Designing a nanobody against a CULT domain-containing protein

A histidine on a loop of this CULT domain-containing protein is the landmark of the binding site: the starting nanobody both packs against it and hydrogen-bonds to it. Nearby, the target's strands present a surface rich in leucine, phenylalanine and tryptophan. All structures and outcomes here are computed from a structural model, so they are plausible predictions that no measurement has verified.

Target sequence: MQFVLNHYWFKKNEFETDKRFREERKEDLAKERSKKILCKYCKNHITNMDDAILVEDKHTHTFSNPAGYIYTINCYQSAPGCLVAGESTDEFSWFKGYDWQLAFCNSCHEHLGWLFTNGQQFYALISDRLSQDV

Starting nanobody: QVQLQESGGGSVQAGGSLRLSCVASGSISSTVLMDWYRQAPGKQRELVAGITDDGHIAYGDFVKGRFTISRDNAKNTVYLQMDSLKPEDTAVYYCAAIVPPRTGGGDKYWGHGTQVTVSS

Structure prediction before any mutation:
């Protein structure tokens, strides 16, 4: 009886140590993926690192518009902190086959980027108008 | 160019009401988003209310149901009905508008502001 309990105790300790190590690693990865992306102007929660995606093999793109303004944008699958407004249009779209609408901070209404739609959707958010939660 | 003209500001006693109007004119067919902002002396400009062309509305937290935004798309006009006014509502109120982007970016235009003064 006592020998069996000691053997079980050693196995239990190894199991608990392994379980704790795996849980700590999962927590660290979850913290990295759950980092908030905020509106630079009002700190409203816009999206998360988890929502980052690749579009045309890149997360970050640099485009110019017809007026010559240059935007560096990051792509996200979702951005619940955005207010989407305006008529959907494909005029001067940076992503072939996608229509776009303006996306604003839903708290302070700063222009943060665009929602692109083509049966699927993604947000292209202007990187210098966002900040990460520290 | 887009021009915004605010009207309806003035002085009122606490508990009173004012109605602000803002007309957007110039080289536009429509506005995507029309906002009211306010700025008191020594404070940062803050969003009061905003309304999209399809009727989505947002209010600043301090509004607490006292203000109502509405728009008339045919006139490119936005209204702010301000009820139960408090001395802390004293500020210059600015209209802002976002027009459809001909260039792929939203352009924000600002009015000159209208003074609202609420005395106790």
């Amino acid at each position: 009886m006592q020998f069996v309990l000691n053997h079980y105790w050693f196995k239990k300790n190894e199991f608990e140590t392994d379980k704790r190590f795996r849980e700590e690693r999962k927590e660290d990865l979850a913290k990295e993926r759950s980092k908030k992306i905020l509106c630079k102007y009002c700190k409203n929660h816009i999206t998360n690192m988890d929502d980052a995606i690749l579009v045309e093999d890149k997360h970050t793109h640099t485009f110019s518009n017809p007026a010559g303004y240059i935007y560096t944008i990051n792509c996200y699958q979702s951005a619940p902190g955005c207010l989407v407004a305006g008529e959907s249009t494909d005029e001067f779209s940076w992503f072939k086959g996608y229509d776009w609408q303006l996306a604003f901070c839903n708290s302070c209404h700063e222009h943060l980027g665009w929602l692109f739609t083509n049966g699927q959707q993604f947000y292209a958010l202007i990187s210098d108008r966002l900040s990460q939660d520290v | 160019q887009v021009q915004l003209q605010e009207s309806g500001g003035g002085s009122v006693q606490a508990g009173g009401s004012l109605r602000l109007s803002c007309v957007a004119s110039g080289s536009i067919s429509s506005t995507v988003l029309m906002d009211w902002y306010r700025q008191a002396p020594g404070k940062q400009r803050e969003l009061v209310a905003g309304i999209t062309d399809d009727g989505h509305i947002a209010y600043g937290d301090f509004v607490k149901g006292r203000f109502t935004i509405s728009r008339d798309n045919a006139k490119n006009t936005v209204y702010l009905q301000m009820d139960s006014l408090k001395p802390e509502d004293t500020a210059v109120y600015y209209c802002a508008a976002i027009v459809p982007p001909r260039t792929g970016g939203g352009d924000k235009y600002w009015g000159h502001g209208t003074q609202v003064t609420v005395s106790s």

Residues are numbered sequentially along each chain, without an antibody numbering scheme, which makes that histidine H109. Each variant is built on the best design so far.

1. Binder L33, in CDR1, rests against target F104 and H109, while binder G104, in CDR3, makes a backbone hydrogen bond to target W114. What does L33D+G104Y do? Predicted affinity decreases sharply, and the starting design stays. The variant has no reliable bound arrangement. A charge beside a phenylalanine could be costly, as could a large ring in place of glycine, but the two effects cannot be separated.

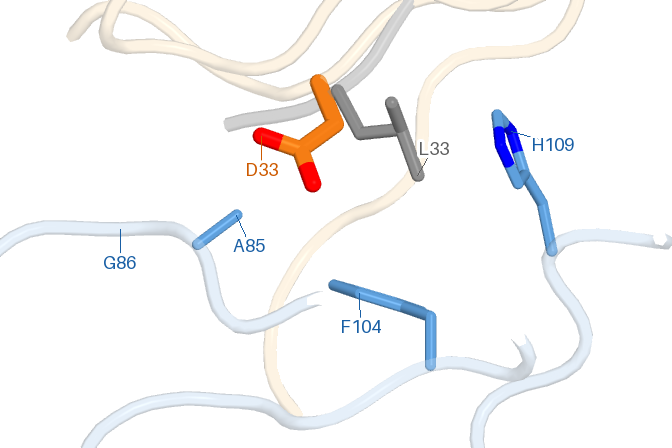
L33D, laid onto the earlier design's pose, near target A85, G86, F104 and H109, with the old side chain gray, the new one orange and target residues blue. The close-ups each come from a single predicted structure, whose polar contacts are dashed; the description keeps to bonds found in a majority of the models.

2. In CDR2, binder T52 lies against target L83 and A85. How does T52Y fare? It underperforms in silico and is set aside. The model cannot place it on the target with confidence. Although tyrosine often suits a nonpolar surface, its ring may need more room than this spot offers.

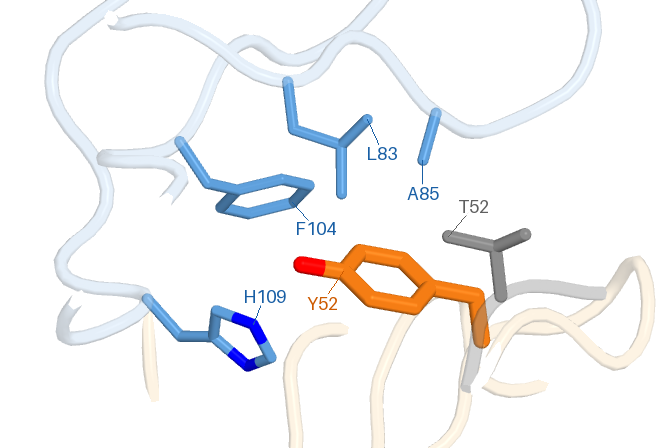
T52Y with target L83, A85, F104 and H109.

3. Binder G50, also in CDR2, only grazes target H109. What follows from adding a side chain with G50L? The variant is strongly disfavored by the calculation, and glycine stays. No dependable complex emerges. Glycine probably matters here for the space it leaves, letting the target's histidine loop approach closely.

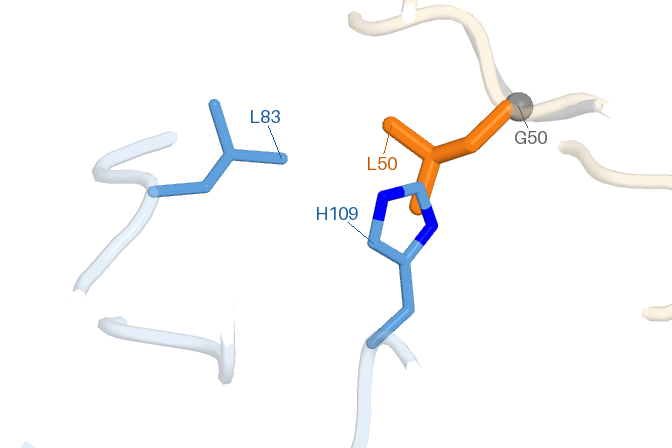
G50L, laid onto the earlier design's pose, with target L83 and H109.

4. Binder I98, in CDR3, contacts target F104. What happens when I98L swaps it for its isomer? Predicted affinity decreases, so the mutation is dropped. The binding geometry becomes uncertain. Since the two residues match in size and are both nonpolar, the likely difference is shape: isoleucine branches nearer the backbone.

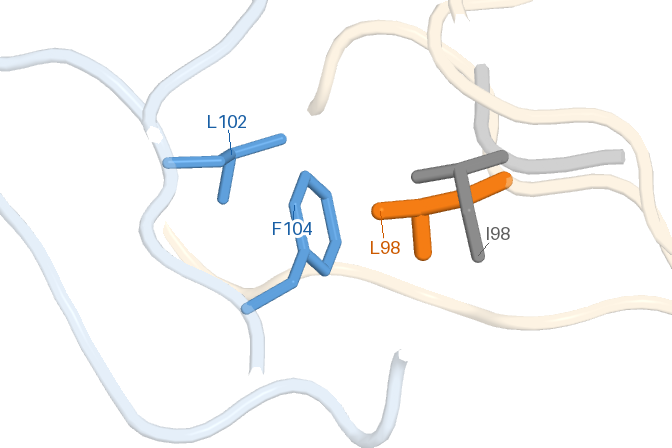
I98L with target L102 and F104.

5. Binder T103, in CDR3, touches target N65 and A67 and hydrogen-bonds to N65 through its backbone, while binder G50 skims target H109. What is the effect of G50R+T103D? The pair underperforms in silico by a wide margin and is discarded, with no trustworthy placement on the target. Arginine may crowd position 50, as leucine seems to, and the aspartate's share is unknown.

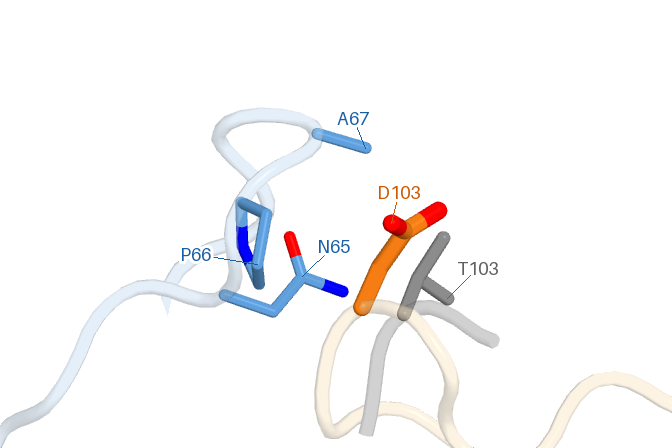
T103D with target N65, P66 and A67.

6. Binder A58, in CDR2, is just within reach of target N106 and H109. How does A58Q compare? Predicted affinity is about the same, and alanine is retained. Glutamine hydrogen-bonds to target H109 and the backbone of target N106, but binder T52 loses target L83, and binder G104 loses its bond to target W114. The gains and losses appear to cancel.

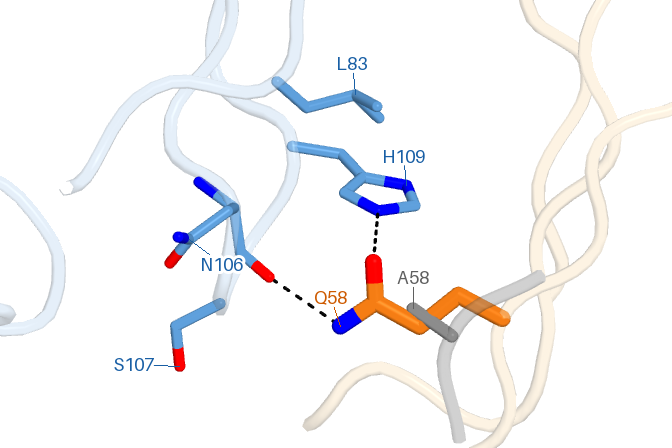
A58Q with target L83, N106, S107 and H109.

7. Binder V32, in CDR1, nestles among target A85, G86, L102 and F104. What does one more carbon, through V32L, bring? The calculation disfavors it, and valine remains. The model finds no convincing way to seat this variant. Valine may already fill the available space, so that a longer side chain pushes the surfaces apart.

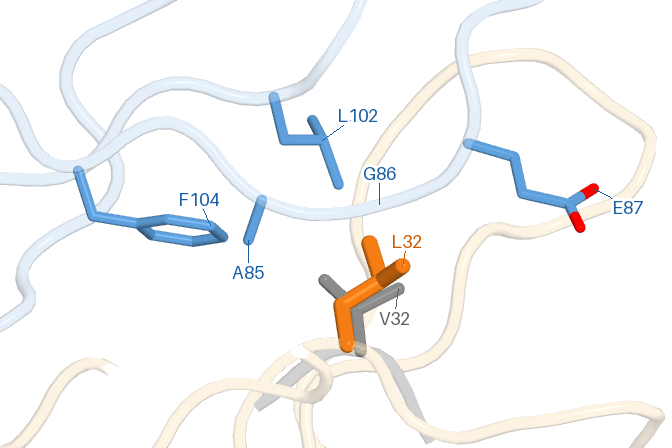
V32L with target A85, G86, E87, L102 and F104.

8. Binder T52 still meets target L83 and A85. How does the flexible side chain of T52M do there? Predicted affinity decreases, and the mutation is left behind. As with tyrosine, the bound arrangement is unresolved. That both a rigid ring and a pliable chain fall short suggests a limit on size.

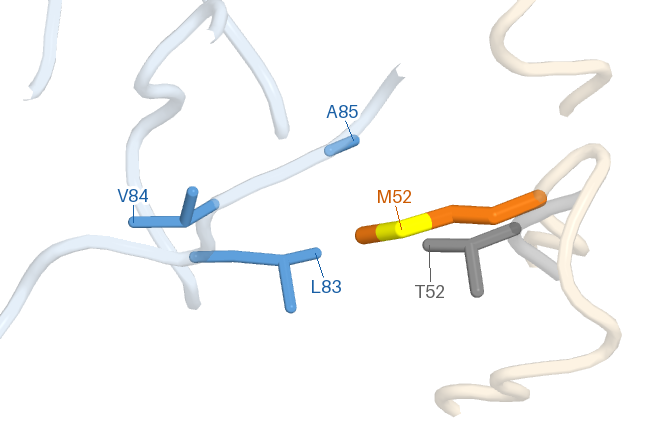
T52M with target L83, V84 and A85.

9. Binder L33 leans on target F104 and H109, and the backbone of binder G104 bonds to target W114. What comes of L33P+G104D? It underperforms in silico, leaving the starting nanobody as the best design so far. There is no reliable complex to inspect. Proline might distort CDR1, or aspartate might sit poorly among the target's aromatic rings, but neither is tested alone.

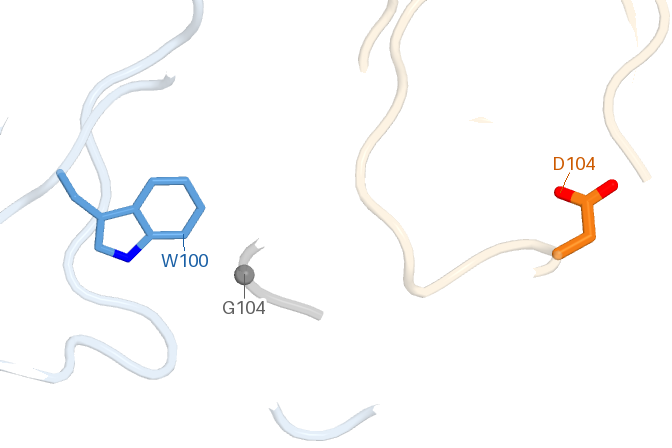
G104D, laid onto the earlier design's pose, with target W100.

10. Binder G104 offers target W114 only a backbone bond, and binder G106, also in CDR3, brushes target L102 and H111. What does G104M+G106P do? Predicted affinity increases, and both mutations are carried forward. M104 keeps the bond and settles among target F92, W94, W100, W114 and F116. P106 presses on target L102 and H111, while binder T52 loses target A85. Methionine's flexible, sulfur-containing chain plausibly suits this aromatic pocket, and proline may steady the loop, though the credit belongs to the pair.

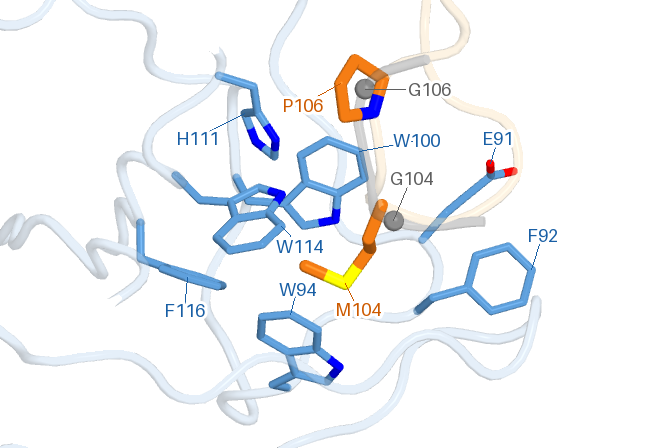
G104M+G106P with target E91, F92, W94, W100, H111, W114 and F116.

11. Binder P101, in CDR3, sits against target W100 and L102. How does P101L fare? It outperforms the best design so far in silico and is kept. Leucine itself makes only glancing contact with target W100. However, binder R102 gains a salt bridge to target E91, and binder P106 reaches target F104. The benefit is probably indirect, with the loop settling differently once this proline is gone.

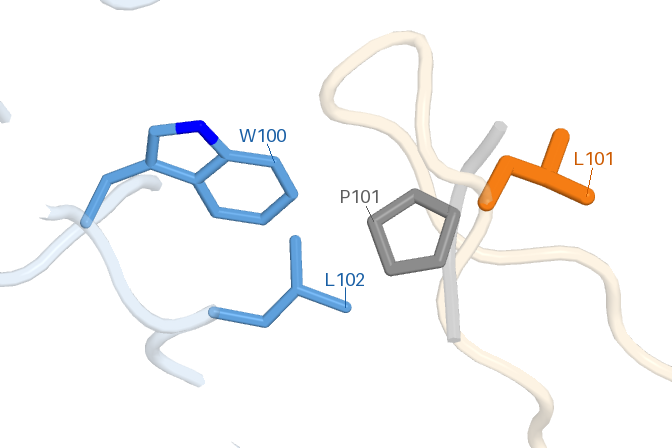
P101L with target W100 and L102.

12. Binder T103 now touches target P66 and still bonds to target N65 through its backbone. What happens when T103V replaces its hydroxyl with a methyl group? The change is disfavored by the calculation, so threonine stays. Valine preserves both interactions and adds target F92, so the contacts do not explain the result. The hydroxyl may help with solvation or loop shape.

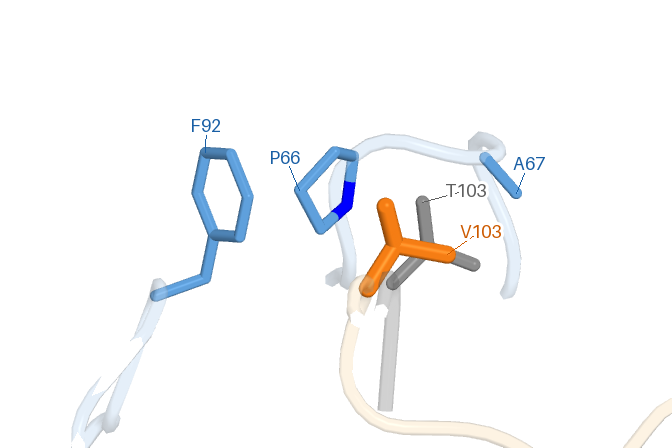
T103V with target P66, A67 and F92.

13. Binder I98 continues to rest on target F104. What does I98L do now that CDR3 has changed? Predicted affinity again decreases, and isoleucine is retained. This time leucine is seen touching the same phenylalanine, so no lost partner accounts for the drop. The same outcome in two backgrounds suggests a preference for isoleucine's shape.

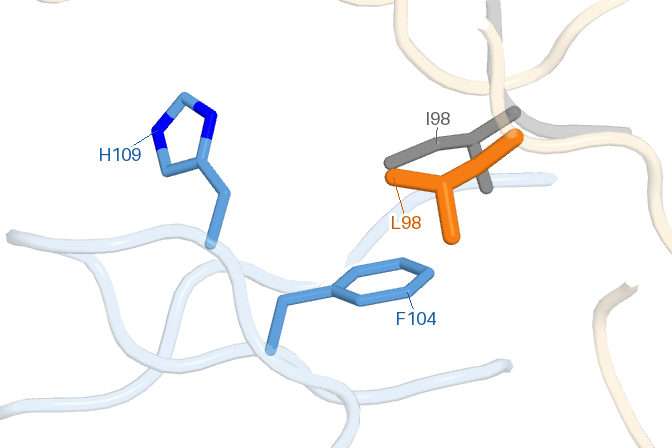
I98L with target F104 and H109.

14. Binder T52 now contacts only target L83. What results from trimming its methyl group with T52S? The variant is favored by the calculation and becomes the best design so far. Serine keeps the L83 contact, and binder A58 comes to rest on target H109. Together with the tyrosine and methionine results, this suggests that a small residue lets CDR2 sit closer.

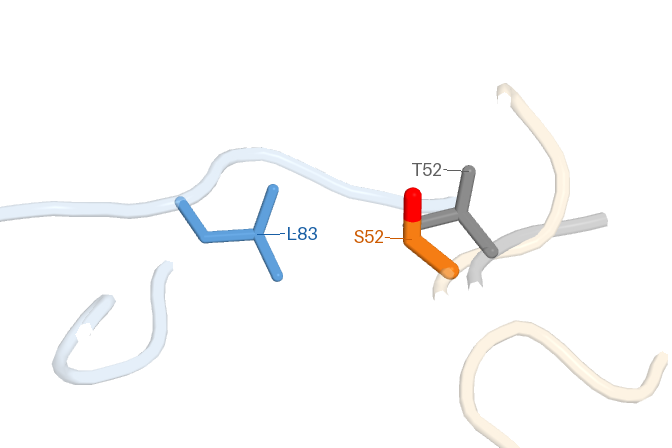
T52S with target L83.

15. Binder H56, in CDR2, lies against target L83 and N106. How does H56I compare? The two designs are about level in silico, and histidine stays. Isoleucine holds on to target L83 but not N106, and binder A58 loses target H109. A good nonpolar match with the leucine may offset those losses.

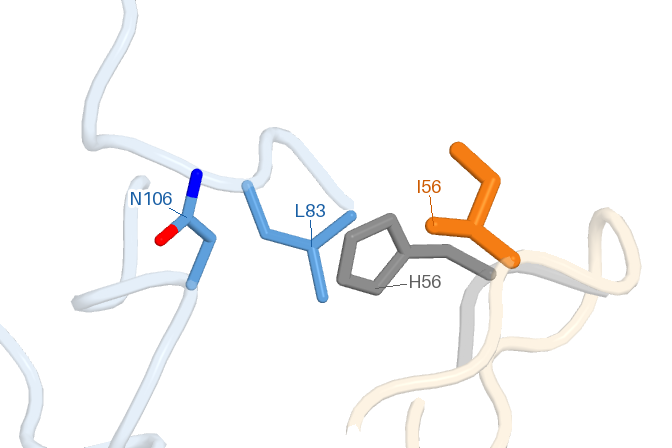
H56I with target L83 and N106.

16. Binder G50 still makes only faint contact with target H109. What does G50R do on its own? Predicted affinity decreases steeply, and the mutation is rejected. Arginine merely grazes target E110, forming no salt bridge, and binder framework residue L47 parts from target C108. As with leucine, the likely problem is bulk that holds the target's loop away.

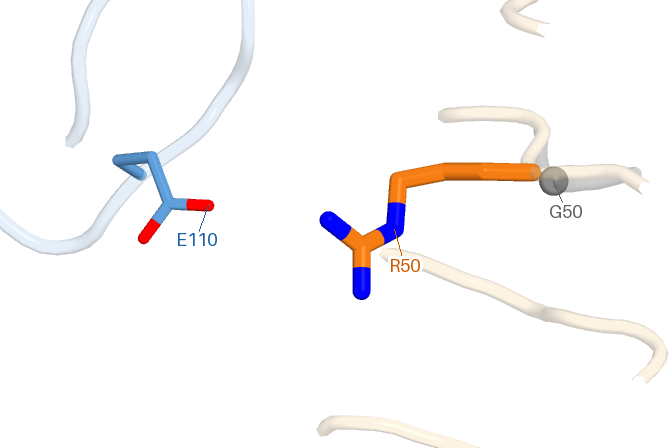
G50R, with the old binder laid onto the new pose, near target E110.

17. In the best design so far, neither D107 nor K108 of the binder's CDR3 contacts the target consistently. What is the effect of D107A+K108R? The variant outperforms that design in silico, and both mutations are adopted. R108 hydrogen-bonds to the backbone of target H109, as lysine does in the starting nanobody, while A107 has no steady partner. Arginine's broad hydrogen-bonding group may hold that backbone more reliably, though removing the neighboring negative charge could also matter.

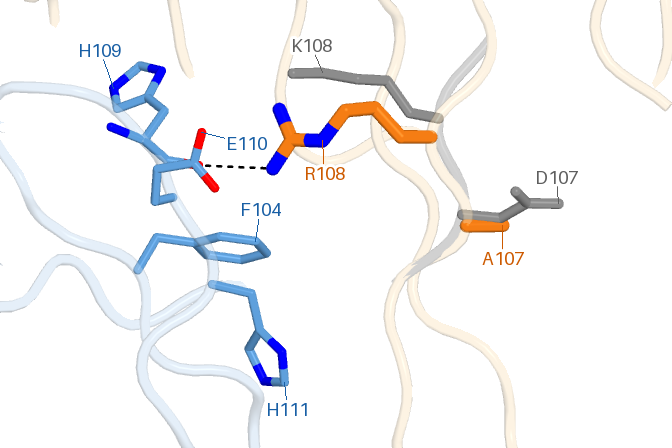
D107A+K108R with target F104, H109, E110 and H111.

18. Binder L33 contacts target F104 and H109, and binder G105, in CDR3, lightly touches target L102. How does L33F+G105S fare? Predicted affinity is essentially unchanged, so neither mutation is kept. F33 retains leucine's partners and adds target L83, and S105 skims target N65, Y71, L102 and H111. Binder R102, however, loses its packing against target E91, which may balance any gain.

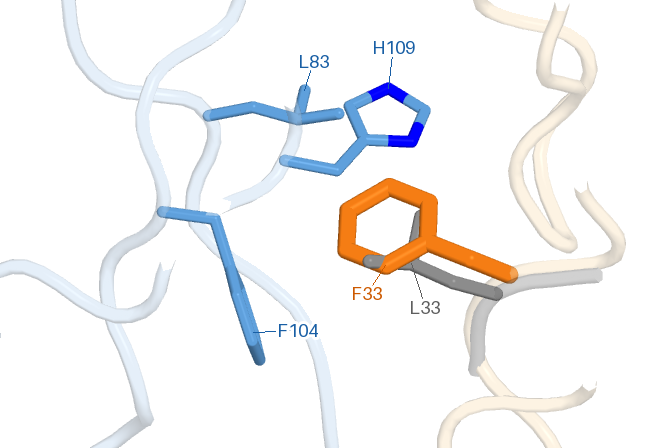
L33F with target L83, F104 and H109.

The best design overall is variant 17, which carries T52S+P101L+G104M+G106P+D107A+K108R. It far outperforms the starting nanobody in silico, and its interface is modelled with confidence.

Final nanobody: QVQLQESGGGSVQAGGSLRLSCVASGSISSTVLMDWYRQAPGKQRELVAGISDDGHIAYGDFVKGRFTISRDNAKNTVYLQMDSLKPEDTAVYYCAAIVPLRTMGPARYWGHGTQVTVSS

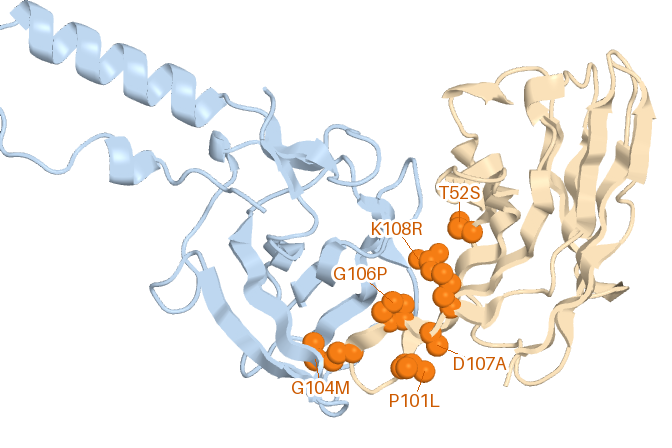
The whole final complex, with the target pale blue, the binder pale orange and the side chains that differ from the start as orange spheres.

The predictions favor a binder that fills the target's aromatic pocket while holding its histidine loop. In CDR3, that means a flexible, nonpolar methionine at 104 among target F92, W94, W100, W114 and F116, together with proline at 106 against target L102, F104 and H111. Threonine is preferred to valine at binder 103, whose backbone bonds to target N65. Leucine is preferred to proline at binder 101, perhaps because it lets binder R102 pair with target E91.

Around target H109, the modelled interface uses a hydrogen bond from binder D35, packing from binder L33 and A58, and a bond to the target backbone from binder R108, which is favored in combination with A107. Binder L47 covers neighboring target C108. On the target's strands, the calculation prefers valine at binder 32 and isoleucine at binder 98 over leucine at either. Isoleucine at binder 56, glutamine at 58, and phenylalanine at 33 paired with serine at 105 are tolerated without predicted gain.

Above all, the predictions argue against bulk at binder 50 and 52, where glycine and serine do best. They also disfavor the pairs that put aspartate or proline at binder 33 alongside tyrosine or aspartate at binder 104, although the individual costs are unknown. An added contact does not by itself raise predicted affinity, so each mutation is best judged by what happens across the whole interface.